# Side-chain edits in a minibinder against a GNAT family acetyltransferase

The target was a GNAT family acetyltransferase from Actinomycetaceae.

Target sequence: MAIKIVNEASKVVVDGMNRLLPQLSSSATSMSEEDVARFLEQPSTTLFVYTPDDDPDNILGMLTLVVFEIPTGIRAWVEDVVVAEETRGQGAGRQLVDASVEYAHKIGAKTVDLTSRPTREAANRLYRRTGFEQRETNVYRYNC

Starting binder sequence: GKKLSPEEREERIEYLKDRVRVLIEFLRRNLRKLKRKMKRLRRALKRGASRAEIRRDARAVRAHMKFIRRQLKILRAVQAELAAVSQ

In silico complex, binder last:
Amino acid sequence: MAIKIVNEASKVVVDGMNRLLPQLSSSATSMSEEDVARFLEQPSTTLFVYTPDDDPDNILGMLTLVVFEIPTGIRAWVEDVVVAEETRGQGAGRQLVDASVEYAHKIGAKTVDLTSRPTREAANRLYRRTGFEQRETNVYRYNC
Amino acid sequence: GKKLSPEEREERIEYLKDRVRVLIEFLRRNLRKLKRKMKRLRRALKRGASRAEIRRDARAVRAHMKFIRRQLKILRAVQAELAAVSQ
Repeated sequence: MAIKIVNEASKVVVDGMNRLLPQLSSSATSMSEEDVARFLEQPSTTLFVYTPDDDPDNILGMLTLVVFEIPTGIRAWVEDVVVAEETRGQGAGRQLVDASVEYAHKIGAKTVDLTSRPTREAANRLYRRTGFEQRETNVYRYNC
Repeated sequence: GKKLSPEEREERIEYLKDRVRVLIEFLRRNLRKLKRKMKRLRRALKRGASRAEIRRDARAVRAHMKFIRRQLKILRAVQAELAAVSQ
């Protein structure tokens, strides 16, 4: 199994993302190749994918890393972590998270943040094992 | 502040070399992203797109250029540290 960074939109990437997106949100709509290209062109985003060594076109997991600069430093956030159901329990999530955190650190981020619902016990165990600490802070959402 | 053992110094050098490599690839990826963004702007101009669309695309190009300049500063700082530790 390998972790790769996606550089360009392609049919393989678009199809792989569209297979995984419904697991993130039941209301997710398919992305066109143009949608994926616009997503990948953002300077702040890096898309990591999890693929078999003998079938690199088979995208079995993905993670979006967002790295941006504000006056207090370079920040990084992990978003939209998803692993194909048939691959769960094989360490895919850990490999994606580890790769993204190492990458963020090397490009200058001092910290990597994420949010996770308290009820997502398996995900929360994964984040602790990969080195994340739960912060005492509030997360507020404004619905527009 | 502490002096590095020969082994610690060598580990630091390898780490910094790896950081330089990763930063260069990150910048190369972002230069490709910028080229595509500029191509989108040129197509919008040729198509006669609205003034609002043109301004939005131009702002995105300028913001992306600024981001690249900041990342170049980081790369130069890491290269300077690597040079200093290597002496």

All structures and binding effects described here were computed, not measured.

## 1. Mutant F26Y/I74V

The predicted binding outlook for F26Y/I74V was positive. The starting binder could not be placed reliably on the target, leaving no earlier contacts to compare. In the mutant, Y26 on binder helix 1 lay against target Y103 and I107, an aromatic and aliphatic patch suited to a ring. V74 on binder helix 2 only grazed target I74 and I107. Neither edit was tested alone, and both entered the baseline.

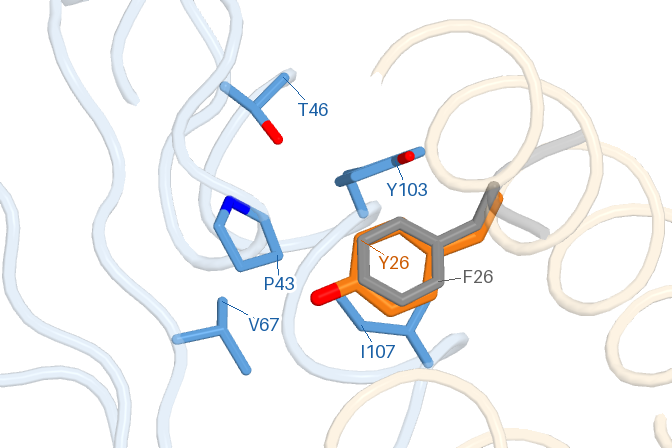
F26Y with target P43, T46, V67, Y103 and I107; close-ups show the old side chain in gray, the new in orange and target residues in blue. These views use one predicted model apiece and draw its polar contacts as dashes; only those that persist from model to model count as bonds in the text.

## 2. Mutant L23I/R32Y

With L23I and R32Y, the binder was expected to bind less tightly. On helix 1, L23 had rested against target I107, whereas I23 scarcely reached K106 and I107, suggesting that β-branching fitted poorly. R32 had brushed target N7; Y32 packed against and hydrogen-bonded to target E8. Binder R36 switched its salt bridge from target E8 to E41. The baseline stood.

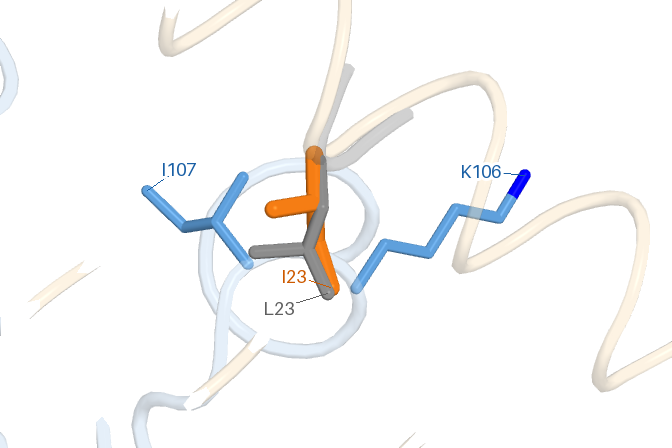
L23I with target K106 and I107.

## 3. Mutant R29I

Swapped into the baseline, R29I impaired predicted binding. R29, on helix 1, had packed against target I5 and hydrogen-bonded to N7. The shorter, nonpolar isoleucine merely rested on N7, so both reach and hydrogen bonding probably mattered. R29 was retained.

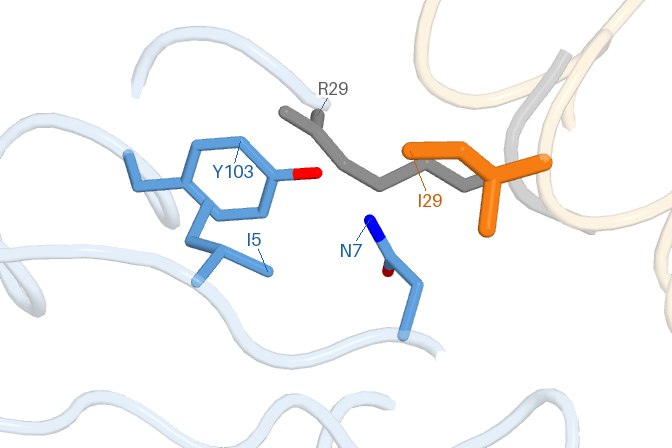
R29I with target I5, N7 and Y103.

## 4. Mutant K33W/R36G

For K33W/R36G, the computed verdict was a large loss, and no reliable binding mode remained. On helix 1, K33 had hydrogen-bonded to the target backbone at L40, Q42 and T45, an arrangement suited to an ammonium group and hard for an indole to reproduce. R36 had engaged target N7, E8 and E41, and glycine may also have destabilized the helix. Both edits were discarded.

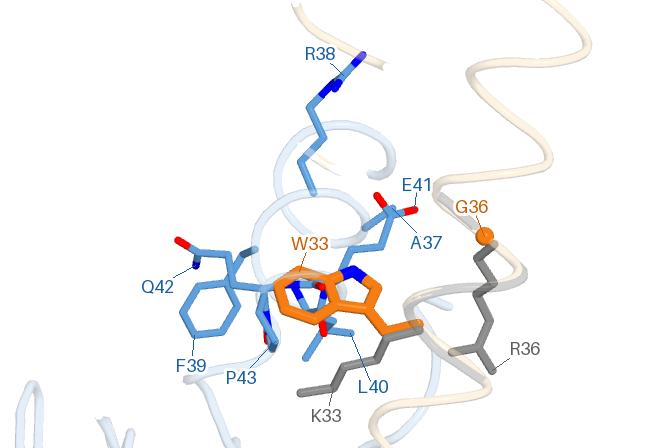
K33W and R36G, overlaid on the baseline pose, with target A37 through P43.

## 5. Mutant L23V/R40Q

The modelled binding outlook for L23V/R40Q was negative. Like isoleucine, V23 reduced leucine's packing against target I107 to a glancing contact. R40, on helix 1, had formed salt bridges with target E34 and E41, despite lying near the like-charged target R38; neutral Q40 found no lasting partner. Binder N30 also lost its packing against target P43. Neither edit was kept.

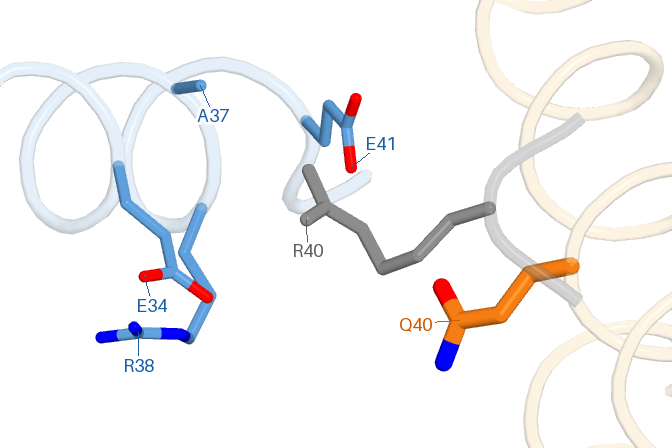
R40Q with target E34, A37, R38 and E41.

## 6. Mutant N30Q/R32M

With N30Q and R32M, tighter binding was expected. On helix 1, Q30 preserved asparagine's packing against target P43 and added a hydrogen bond to its backbone, plausibly through the reach of an extra methylene. M32, like R32, only skimmed the target. Binder Y15 also gained packing against target H105 and K106. The edits' contributions were not separated, and both joined the baseline.

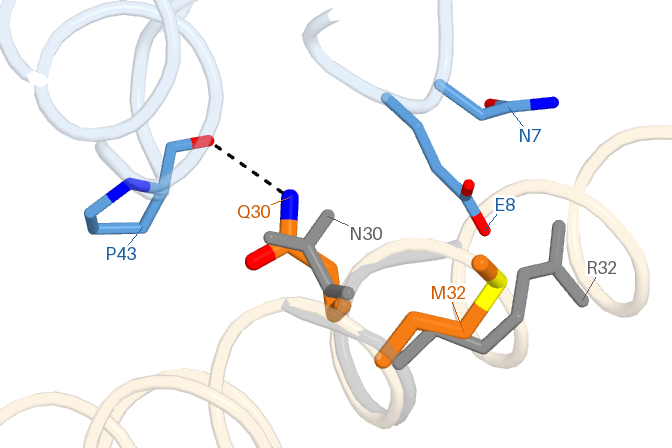
N30Q and R32M with target N7, E8 and P43.

## 7. Mutant Y26I/Q30N

Introduced into the baseline, Y26I and Q30N severely impaired predicted binding. They removed the ring that had lain on target Y103 and I107 and shortened the side chain bonded to target P43, and the binder could no longer be placed with confidence. Because N30 had earlier supported a defined complex, the missing ring seemed the likelier cause. The baseline was unchanged.

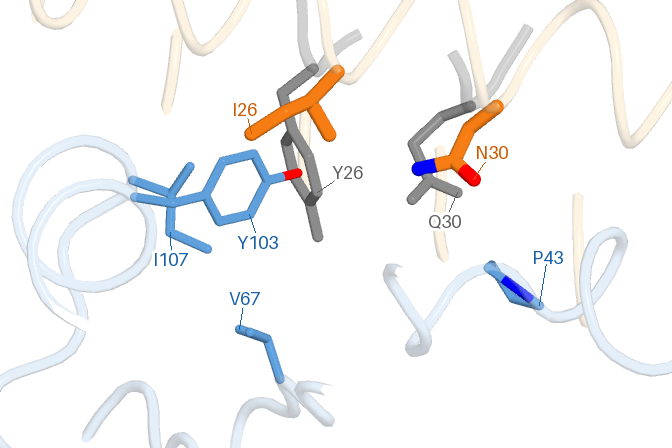
Y26I and Q30N with target P43, V67, Y103 and I107.

## 8. Mutant R29Y/R36Q

The computed verdict on R29Y/R36Q was a loss. Y29 still packed against target I5 and N7, but hydrogen-bonded to the V6 backbone instead of N7. Q36 stayed against target E41 while giving up arginine's bonds to the N7 backbone and E8. Either change could have contributed, and neither was carried forward.

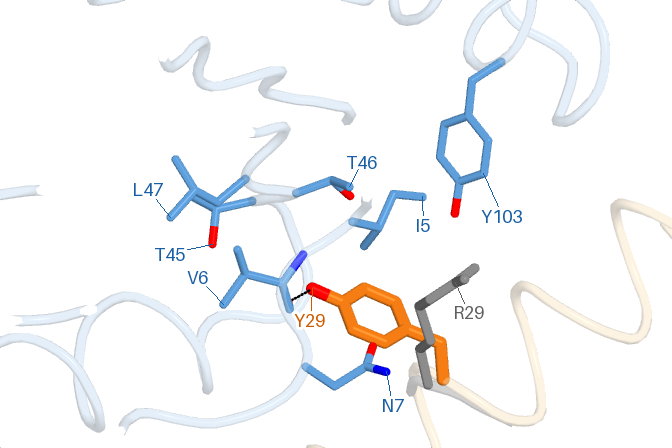
R29Y with target I5, V6, N7 and neighbouring residues.

## 9. Mutant L23I/R40M

For L23I/R40M, the predicted binding outlook was unfavorable. I23 again fell short of leucine's packing against target I107. Uncharged M40 could not replace arginine's salt bridge to target E41 and made no persistent contact. Both edits were dropped.

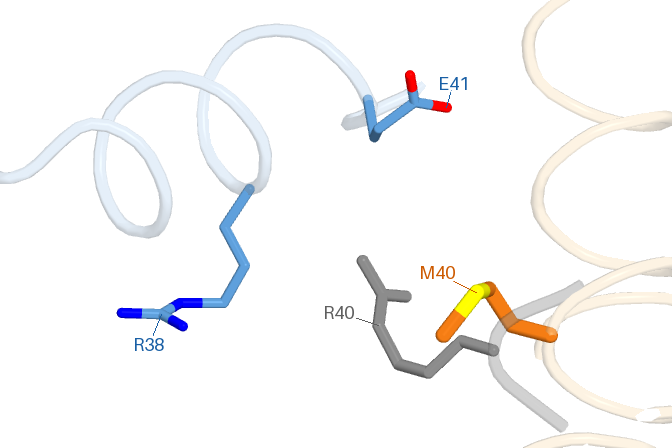
R40M with target R38 and E41.

## 10. Mutant Q30M/H64L

With Q30M and H64L, weaker binding was expected. Both positions, the latter on helix 2, still packed against target P43. Methionine, however, lacked the amide that had hydrogen-bonded to the P43 backbone, a possible cause that could not be separated from H64L. The baseline was retained.

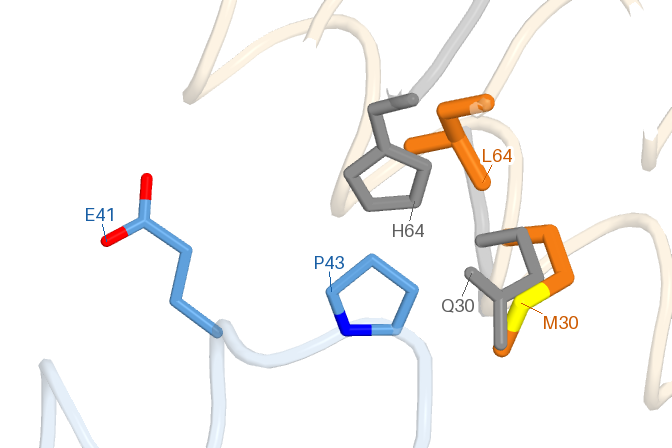
H64L and Q30M with target E41 and P43.

## 11. Mutant Y15L/R29Q

Placed in the baseline, Y15L and R29Q weakened modelled binding. Y15, on helix 1, had hydrogen-bonded to target H105 and lain against H105 and K106; the smaller leucine held neither. Q29 touched target N7 without arginine's hydrogen bond or its reach to I5, much as I29 had. Neither edit was adopted.

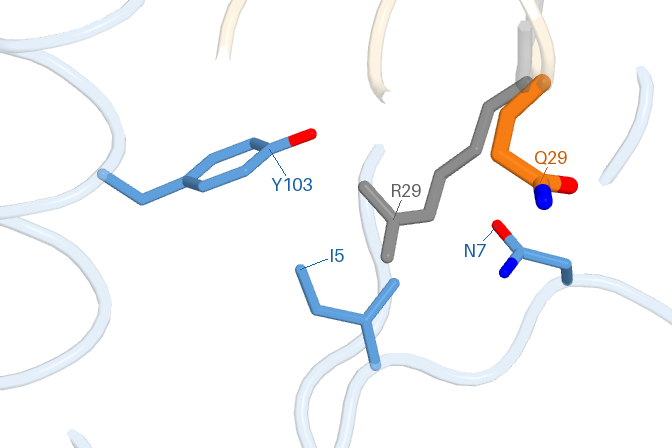
R29Q with target I5, N7 and Y103.

## 12. Mutant Q30Y

Q30Y was evaluated next, and the predicted verdict was a large loss. Glutamine had packed against target P43 and bonded to its backbone, whereas tyrosine yielded no dependable complex. The rigid ring may have been too bulky for this site. Q30 was kept.

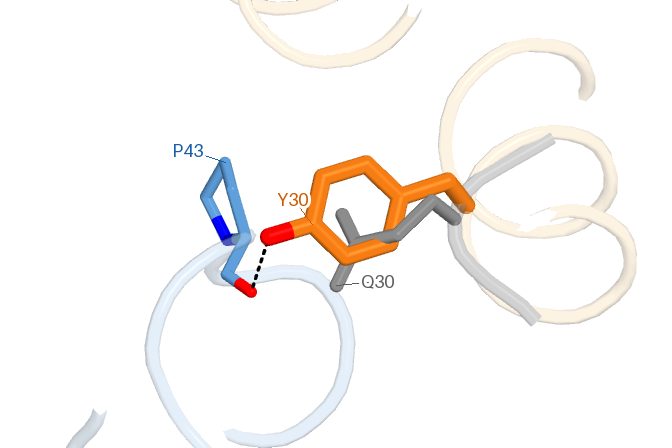
Q30Y with target P43.

## 13. Mutant R19S/R36W

The computed binding outlook for R19S/R36W was negative. On helix 1, S19 preserved arginine's packing and backbone hydrogen bond with target K106. W36 remained against target E41 but lost the polar links to N7 and E8. The contacts did not establish which edit was responsible, and both were discarded.

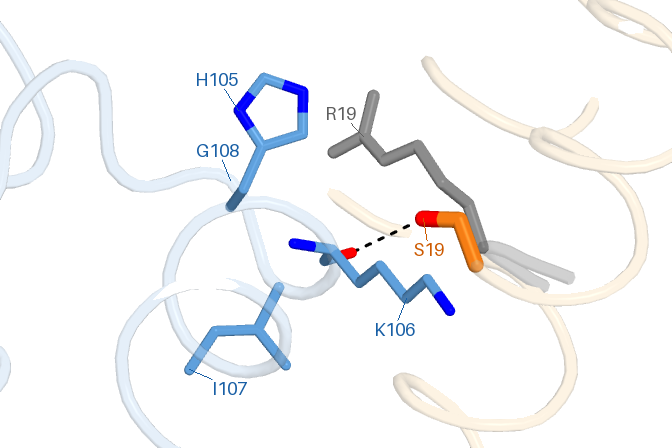
R19S with target H105, K106, I107 and G108.

## 14. Mutant R36F

With R36F, the binder was expected to bind about as tightly as before. Phenylalanine gave up the hydrogen bond to the target N7 backbone and the salt bridge to E8, but packed against E8 and E41. Those polar bonds therefore appeared replaceable, making them a doubtful sole explanation for earlier losses involving position 36. The baseline kept R36.

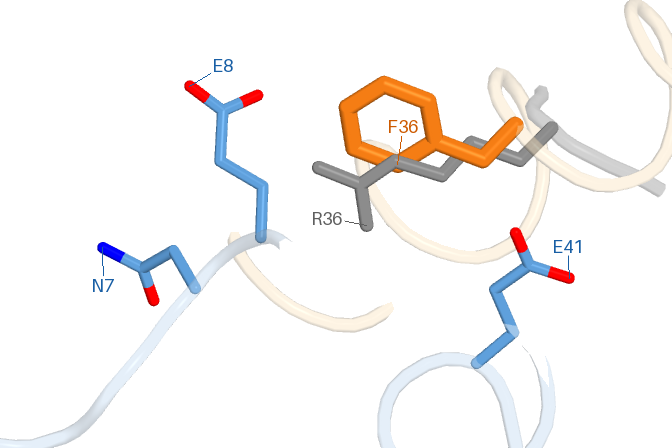
R36F with target N7, E8 and E41.

## 15. Mutant Q71F

Swapped into the baseline, Q71F greatly boosted predicted binding. Q71, on helix 2, had only brushed target E69, I74 and I107. F71 settled against target strand residues V67 and I74, probably burying a hydrophobic surface that the polar amide had covered poorly. This mutant became the baseline.

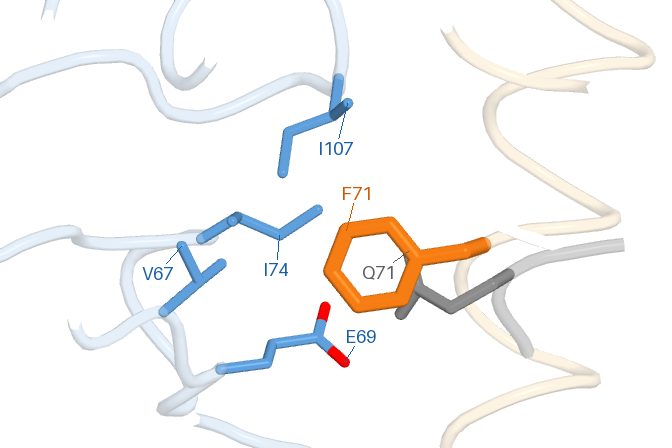
Q71F with target V67, E69, I74 and I107.

## 16. Mutant D18F/K33R

For D18F/K33R, the modelled verdict was a large loss. On helix 1, F18 still lay against target K106 but forfeited aspartate's salt bridge to it. R33 reproduced lysine's hydrogen bonds to the target backbone at L40, Q42 and T45. The lost charge pair or the bulkier guanidinium may have contributed, although the contacts did not explain the size of the effect. Neither edit was kept.

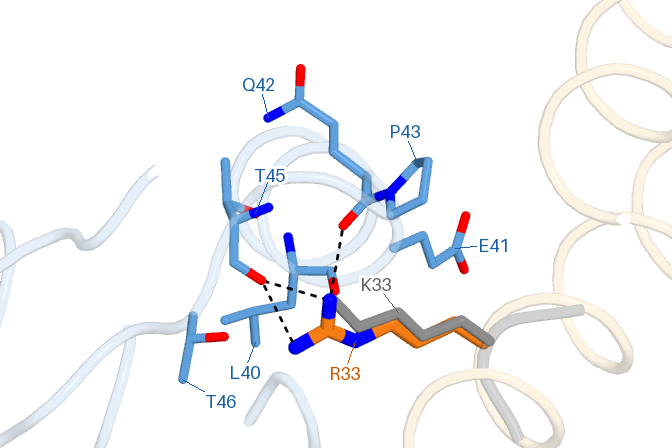
K33R with target L40, E41, Q42, P43, T45 and T46.

## 17. Mutant H64W

The predicted binding outlook for H64W was negative. Tryptophan packed against target P43, as histidine had. Binder K37 lost a backbone hydrogen bond to target E41 while binder K33 and F67 gained packing, leaving no clear explanation. H64 was retained.

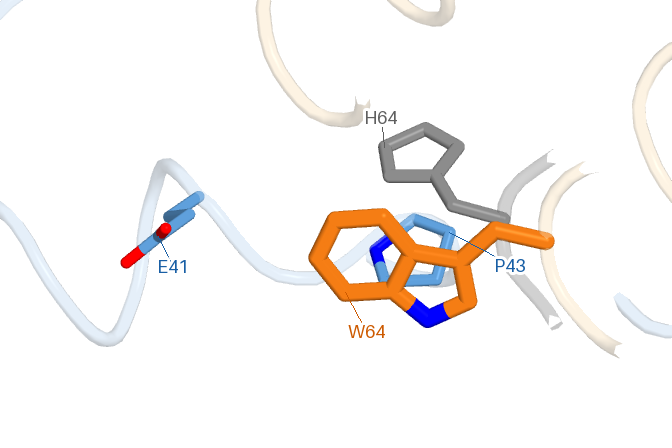
H64W with target E41 and P43.

## Final design and target preferences

The best design was mutant 15, which carried F26Y, N30Q, R32M, Q71F and I74V. It had a confidently modelled interface and was predicted to bind far better than the starting binder.

Final sequence: GKKLSPEEREERIEYLKDRVRVLIEYLRRQLMKLKRKMKRLRRALKRGASRAEIRRDARAVRAHMKFIRRFLKVLRAVQAELAAVSQ

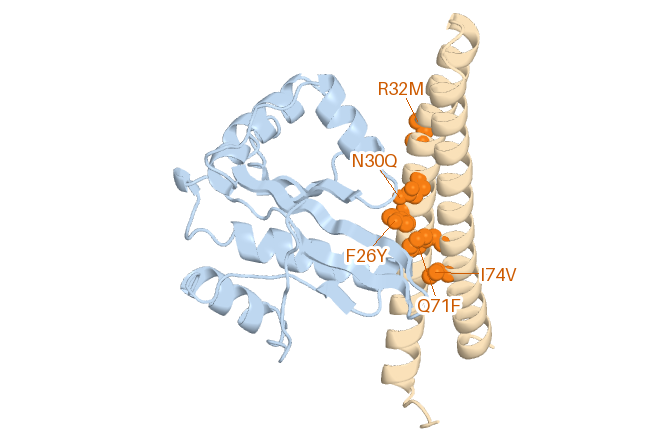
The final complex, with the target in pale blue, the binder in pale orange and side chains that differ from the start as orange spheres.

The predictions favored aromatic rings over the target's hydrophobic patches. The clearest case was binder F71 against target V67 and I74. Paired edits also supported binder Y26 against target Y103 and I107, with leucine at binder position 23 alongside.

At polar sites, they favored side chains with suitable reach and hydrogen-bond donors: binder R29 for target I5 and N7, Q30 for the target P43 backbone, and K33 for the target backbone at L40, Q42 and T45. Binder Y15 at target H105, and the salt bridges from binder D18 and R40 to target K106 and E41, also appeared worth preserving, although these positions and K33 were changed only in pairs. Binder position 36 tolerated phenylalanine.

The predictions argued most directly against isoleucine at binder position 29, tyrosine at 30 and tryptophan at 64. More tentatively, they disfavored β-branched residues at 23 and 26, bulkier replacements for K33, and removal of the charges at 18 and 40.